Reading mutations in a minibinder

The target is the anaerobic ribonucleoside-triphosphate reductase-activating protein of Escherichia coli O157:H7.

Target sequence: MNYHQYYPVDIVNGPGTRCTLFVSGCVHECPGCYNKSTWRVNSGQPFTKAMEDQIINDLNDTRIKRQGISLSGGDPLHPQNVPDILKLVQRIRAECPGKDIWVWTGYKLDELNAAQMQVVDLINVLVDGKFVQDLKDPSLIWRGSSNQVVHHLR

Starting binder sequence: GYQFDDDEKEEYKEFQRIKKKLQEKLEKILELIHKEGKGLSQKEIERRQDKAVEKAKNFLKNRFPKIYYHFQ

The predicted pose of the binder on its target:
């Protein structure tokens, strides 16, 4: 998979201080999306082992407290992203005890396939649903439109 | 997903620019809190770091109130 941006210290995409990864690739093609450049799966730069190792090291860095990781951008649950996302999430669960995992997806929880659900089974919070302009609500936290739900899974 | 008008597009670009600079500075501040906290418990260091993070969050909230709520 590819990604557009990694923030080793992020304070706006979820609670606390986070490591935040903005992946490439989105099938939803929402009109007026903030991150239109992230829709193409081959946009951005390759998600290398070195990038994965950096994320693990940052999550475990006791000099700077991170509450966890946020996975957003295009769609982390895009079928082409799922293999790399699953590997990353599995590694975080094995190597980063006590860190939470938040995922934003344009899919709805009830439409996820078995491979996507393997990721969901390992995360704390799923924010599901695509942005819908007619349902825009500026008072919502961590989401832009009222059709989107914050699922506290574990 | 969110459609901007021209003023909102420029405010969003400014938010991203300022957020990036703020988060880079915050990373250095958090490291300094840890370094100067030598001899304190890890819990106390983290409490001081949480205060710095909250101050940075409040700055973004106050400067970009419309945008901040969309991207938390």
């Amino acid at each position: 998979m590819n990604y557009h941006q990694y923030y080793p210290v992020d304070i706006v995409n979820g609670p606390g201080t986070r490591c935040t990864l903005f992946v490439s690739g989105c099938v939803h093609e929402c009109p007026g999306c903030y991150n239109k450049s992230t829709w193409r799966v081959n946009s951005g730069q390759p998600f290398t082992k070195a990038m994965e190792d950096q994320i693990i090291n940052d999550l475990n860095d006791t000099r700077i407290k991170r509450q966890g990781i946020s996975l957003s951008g295009g769609d982390p649950l895009h079928p082409q992203n799922v293999p790399d996302i699953l590997k990353l999430v599995q590694r975080i669960r094995a190597e980063c005890p006590g860190k939470d995992i938040w995922v934003w997806t344009g899919y709805k929880l009830d439409e996820l396939n078995a491979a996507q659900m393997q990721v969901v089974d390992l995360i704390n919070v799923l924010v599901d649903g695509k942005f819908v302009q007619d349902l825009k609500d500026p008072s919502l936290i961590w989401r832009g439109s009222s059709n989107q739900v914050v699922h506290h899974l574990r | 997903g969110y459609q901007f008008d021209d003023d909102e597009k420029e405010e969003y670009k400014e938010f991203q620019r300022i957020k990036k600079k703020l988060q880079e500075k915050l990373e250095k501040i958090l490291e300094l809190i840890h370094k100067e906290g030598k001899g304190l418990s890890q819990k106390e260091i983290e409490r001081r770091q949480d205060k710095a993070v909250e101050k940075a969050k409040n700055f973004l909230k106050n400067r970009f109130p419309k945008i901040y709520y969309h991207f938390q």

Every structure and outcome here is a computer prediction, with nothing measured experimentally.

Would the binder bind better or worse after Q42K and E46D, both in helix 2?

Result: Neither; predicted binding is similar, so the starting design stays. Lys42 loses the hydrogen bond Gln42 made to the target's Thr62 backbone. Asp46 gains a salt bridge to target Lys65, while binder Asp50 loses its own.

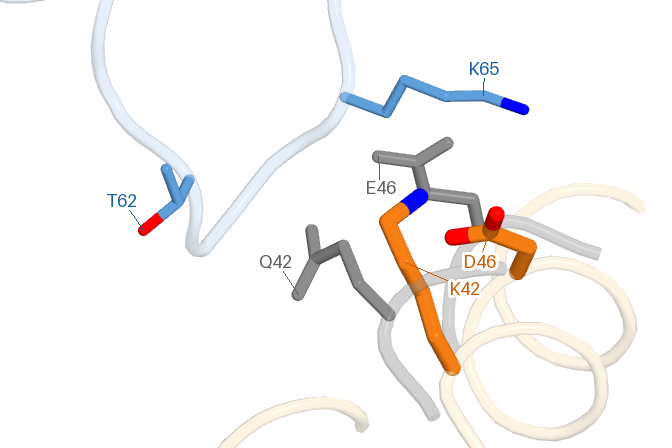
Q42K and E46D beside target Thr62 and Lys65, with old side chains gray, new ones orange and target residues blue. Each close-up shows one of several predicted models, with close polar atoms joined by dashes; the text goes by what most predictions agree on, which may be fewer bonds.

Should the pair E31L, in helix 1, and A56G, in helix 2, be avoided?

Result: No, it boosts predicted binding, and both mutations are kept. Leu31 gives up a salt bridge with target Arg63 but rests against that residue and Ile64, whose hydrocarbon portions may suit leucine. Position 56 only grazes target Ile11, before and after. Neither mutation can be credited alone.

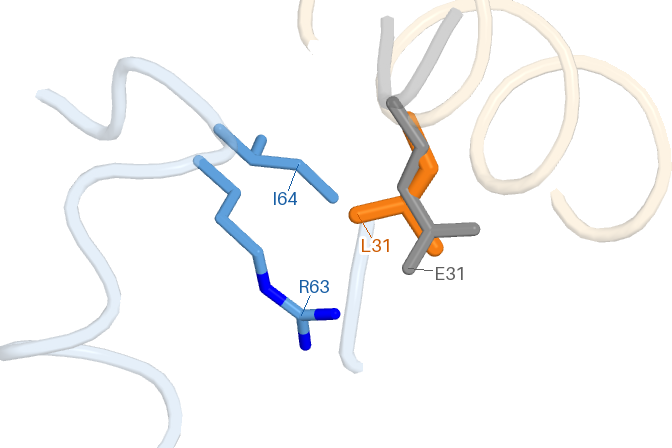
E31L beside target Arg63 and Ile64.

Is V53I, in helix 2, a favorable change for binding the target?

Result: It is predicted to be neutral and is not kept. Val53 sits against target Ile11, whereas the larger isoleucine only brushes Ile11 and Thr17 as the binder shifts position.

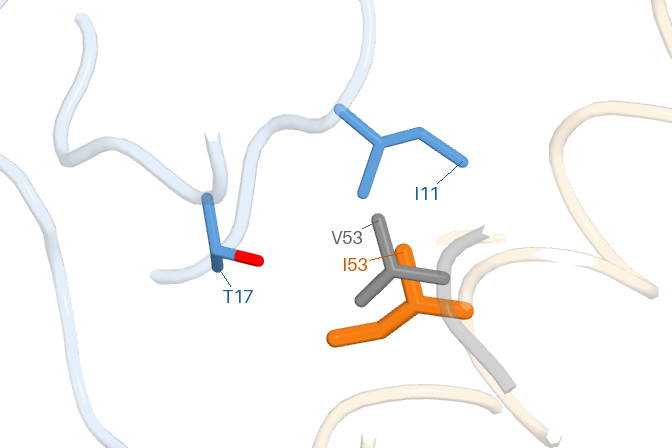
V53I beside target Ile11 and Thr17.

How would L60W, in helix 2, change the interaction?

Result: It is predicted to weaken it, so Leu60 stays. Tryptophan reaches target Val12 as well as Ile11, but binder Lys19 loses Val12 and binder Gln23 loses its hydrogen bond to the target's Val9 backbone. The bulky ring may crowd helix 1.

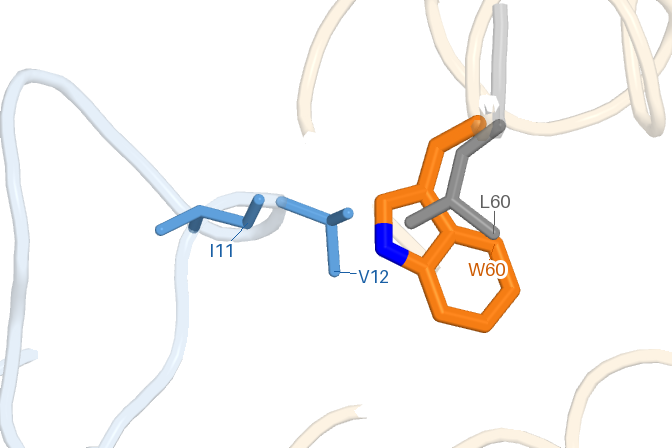
L60W beside target Ile11 and Val12.

What is the binding outcome of E46D alone?

Result: No meaningful shift is predicted, and Glu46 stays. Either acid lies against target Lys65, suggesting that this small difference in length matters little.

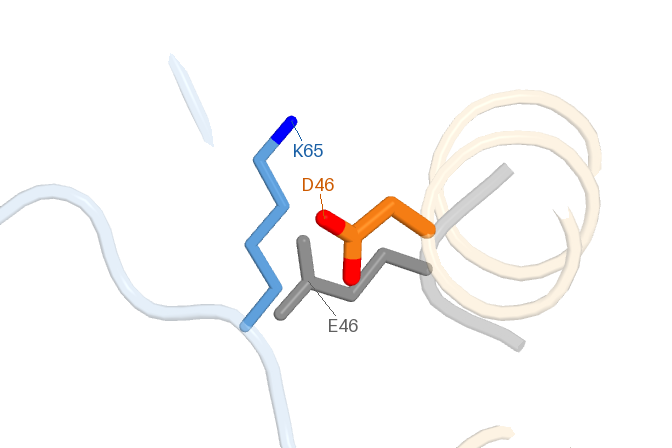
E46D beside target Lys65.

If the best design so far acquires Y2F, in the N-terminal loop, and Q49R, in helix 2, which way would binding move?

Result: Downward, by prediction, so both are dropped. Tyr2 merely skims target Gly32, while Phe2 settles against target Tyr34, Trp142, Arg143 and Gly144. Arg49 exchanges glutamine's hydrogen bonds to the target backbone at Arg63 and Lys65 for one at Thr62, and binder Asp50 loses its salt bridge. A positive charge may suit this basic loop poorly, though neither mutation is tested separately.

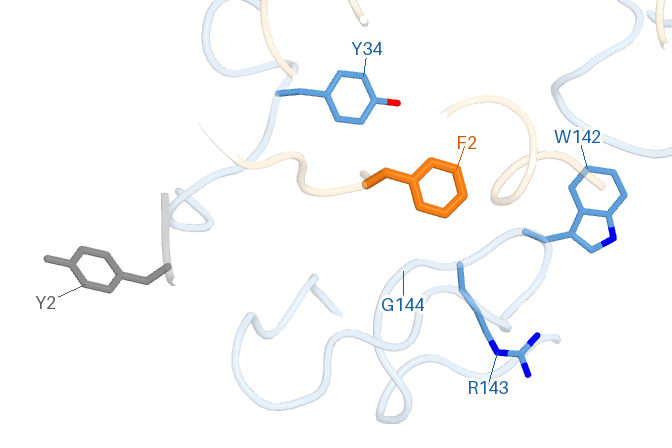
Y2F beside target Tyr34, Trp142, Arg143 and Gly144, with the old binder overlaid on the new pose.

Would binding be better or worse after H34Y, in helix 1, and Q72N, at the C-terminus?

Result: Neither; modelled binding is similar, and the pair is set aside. The binder's Tyr34 leans on target Arg63 as histidine did. Asn72 loses glutamine's close contact with target Asn13 and Trp142, only grazing Ile11, Ile141 and Trp142.

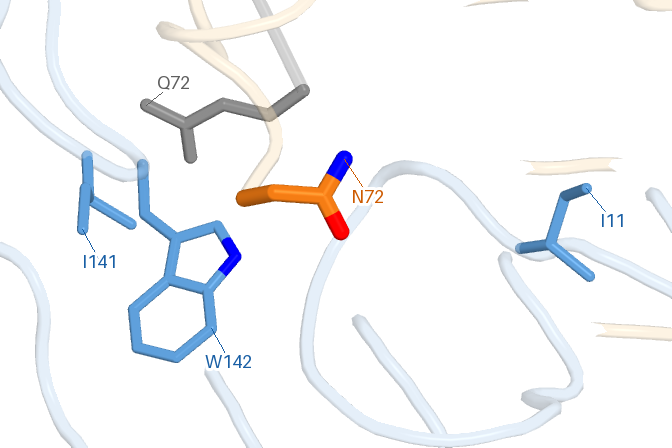
Q72N beside target Ile11, Ile141 and Trp142, with the old binder overlaid on the new pose.

Should Q72N on its own be avoided?

Result: Not necessarily; it is predicted to be neutral, though Gln72 stays. The shorter amide again trades packing against target Asn13 and Trp142 for glancing contacts, so that packing seems dispensable.

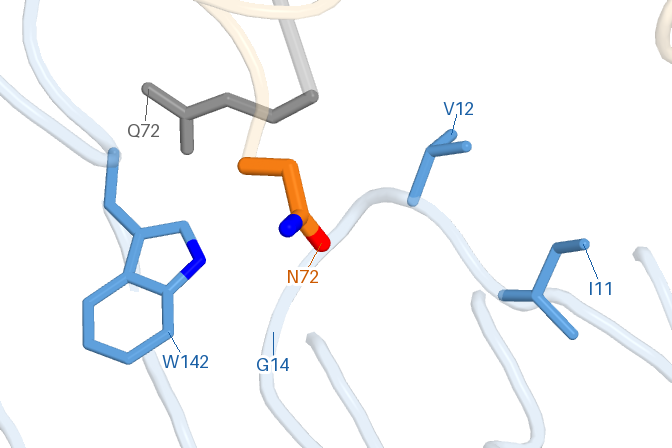
Q72N beside target Ile11, Val12, Gly14 and Trp142, with the old binder overlaid on the new pose.

Is H70Q, in the C-terminal loop, a favorable change?

Result: It is neither favorable nor harmful in the prediction, and His70 stays. Histidine's contact with target Pro138 gives way to backbone-to-backbone hydrogen bonds with Trp142 and Arg143, perhaps an even trade.

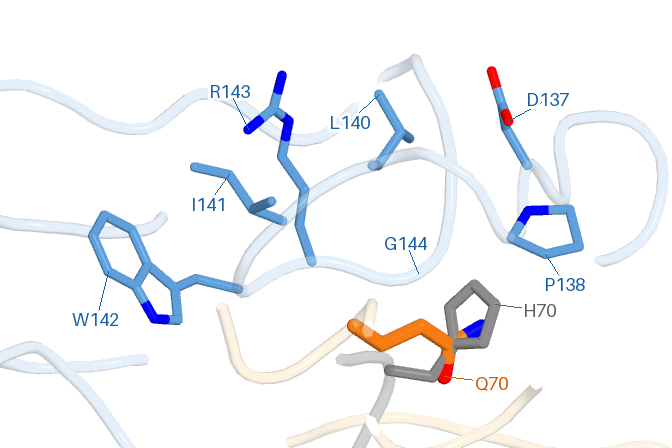
H70Q beside target Pro138, Trp142, Arg143 and their neighbors.

How would V53N change the interaction with the target?

Result: Predicted binding hardly changes, and Val53 stays. Asparagine replaces nonpolar contact with target Ile11 by a hydrogen bond to Thr17. With isoleucine also neutral, this position appears tolerant.

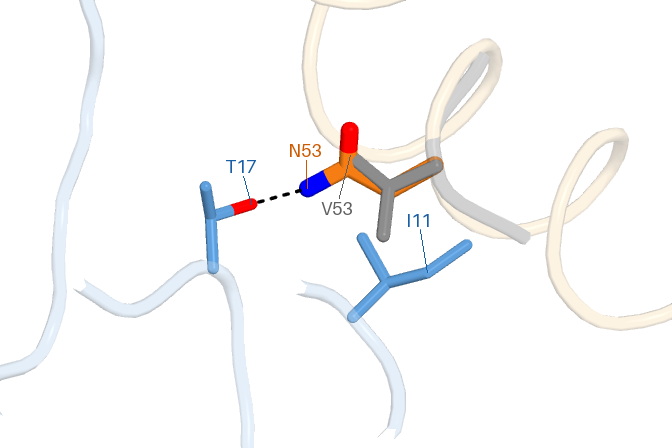
V53N beside target Ile11 and Thr17.

What is the binding outcome of Q23F, in helix 1, with F71N, in the C-terminal loop?

Result: A predicted improvement, and both are carried forward. Phe23 cannot make glutamine's hydrogen bonds to target Val9, Asp10 and Ile11, but covers those residues plus Tyr7 and Val12. Binder position 71 moves from target Tyr34 to Val12. This trial alone cannot separate the two effects.

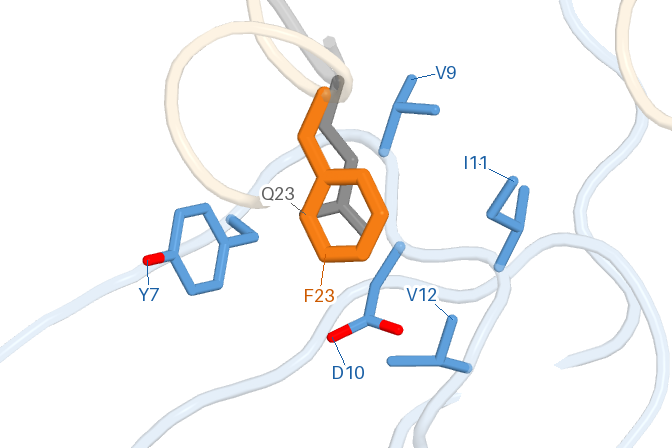
Q23F beside target Tyr7 and Val9 through Val12.

If the best design so far now acquires F23Q, which way would binding move?

Result: Slightly upward, by prediction, so Gln23 is restored. Its hydrogen bonds to the target backbone at Val9 and Ile11 return, and may be worth a little more than the ring's broader contact. Only F71N remains from the previous pair, which points to it as the source of that gain.

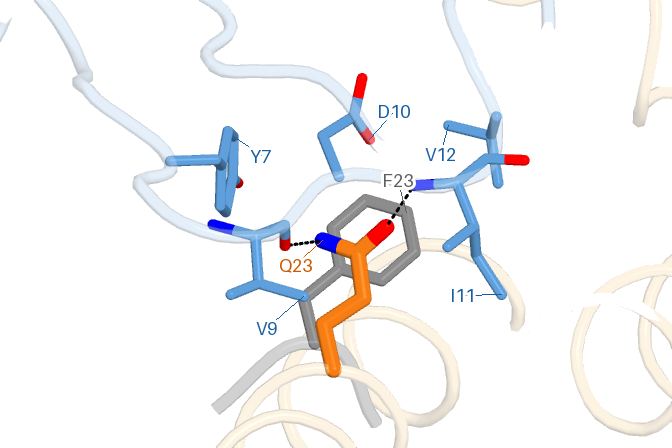
F23Q beside target Tyr7 and Val9 through Val12.

Would the binder bind better or worse after K20N, in helix 1?

Result: Better, according to the prediction, and Asn20 is kept. Lys20 has no lasting contact, and asparagine only brushes target Tyr7. Farther away, binder Gln3 gains contact with target Gly32 and Gln133, but the local contacts do not explain the improvement.

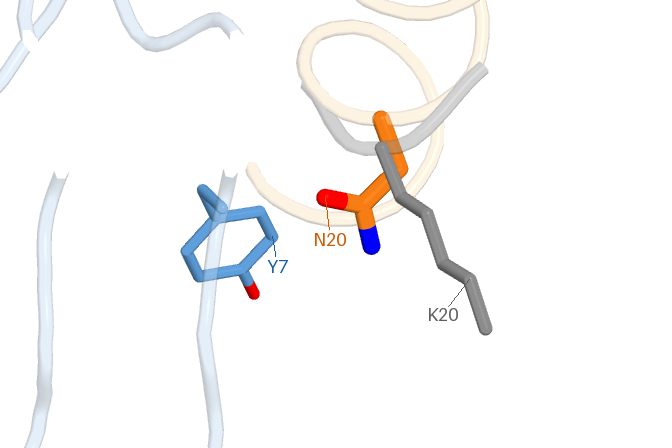
K20N beside target Tyr7.

Should the pair Q3W, in the N-terminal loop, and L30Y, in helix 1, be avoided?

Result: Yes, predicted binding drops, and neither is kept. Trp3 lies against target Pro31 and Phe131 but loses Gln3's hydrogen bonds to target Gly32 and Lys136, while binder Tyr2 also sheds contacts. Tyr30 retains leucine's contact with target Ile64 and adds a hydrogen bond to Thr17. A disturbed N-terminal loop is a plausible cause, although either mutation could be responsible.

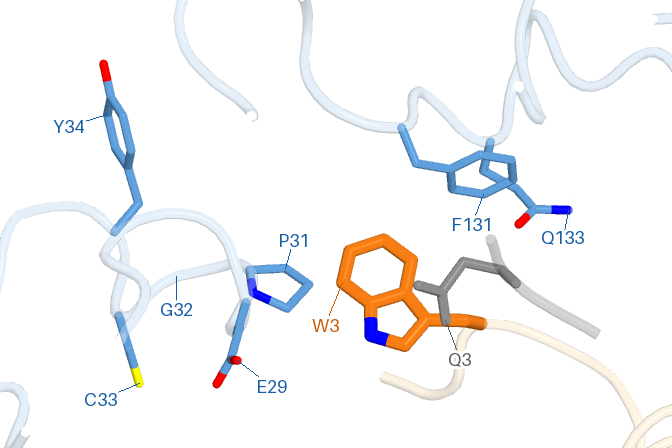
Q3W beside target Pro31, Gly32, Phe131, Gln133 and nearby residues.

Is Q3M together with N20V a favorable change?

Result: It is predicted to be neutral, so the best design so far stands. Met3 preserves Gln3's contacts except the hydrogen bond to the target's Gly32 backbone, and Val20 skims target Tyr7 as asparagine did.

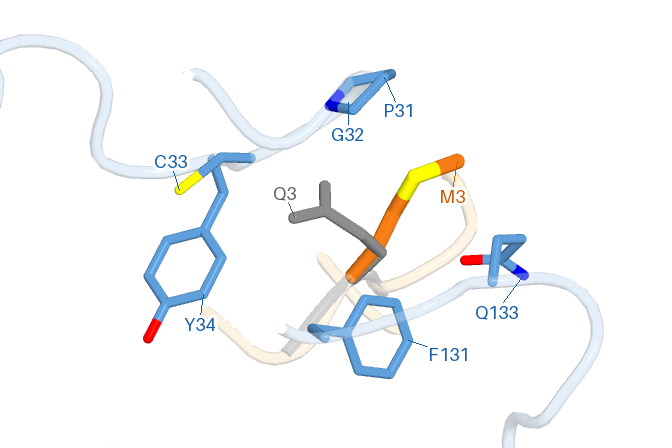
Q3M beside target Gly32, Phe131, Gln133 and nearby residues.

The best design overall carries K20N, E31L, A56G and F71N, and is predicted to bind far better than the start.

Final sequence: GYQFDDDEKEEYKEFQRIKNKLQEKLEKILLLIHKEGKGLSQKEIERRQDKAVEKGKNFLKNRFPKIYYHNQ

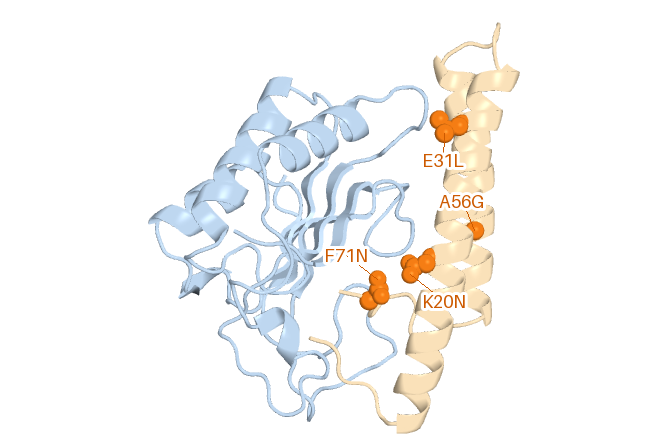
The final complex, with the target pale blue, the binder pale orange and side chains that differ from the start as orange spheres.

The predictions favor a binder that surrounds the target loop from Val9 to Gly16. The binder's nonpolar Phe15, Leu26, Val53 and Leu60 cover target Ile11 or Val12, while its Gln23 and Lys57 hydrogen-bond to the loop's backbone. At binder position 71, a small amide is preferred to phenylalanine and bonds to target Asn13.

Along target Thr62 to Lys65, the favored design places leucines at 30 and 31, glutamines at 42 and 49 to meet the backbone, and acids at 46 and 50 beside the lysine. Its end loops extend the interface toward target Phe131 and Trp142. Asparagine is preferred to lysine at binder position 20, while 46, 53, 70 and 72 tolerate the substitutions tried. The predictions argue against tryptophan at 60, against the pairs Y2F with Q49R and Q3W with L30Y, and slightly against phenylalanine at 23.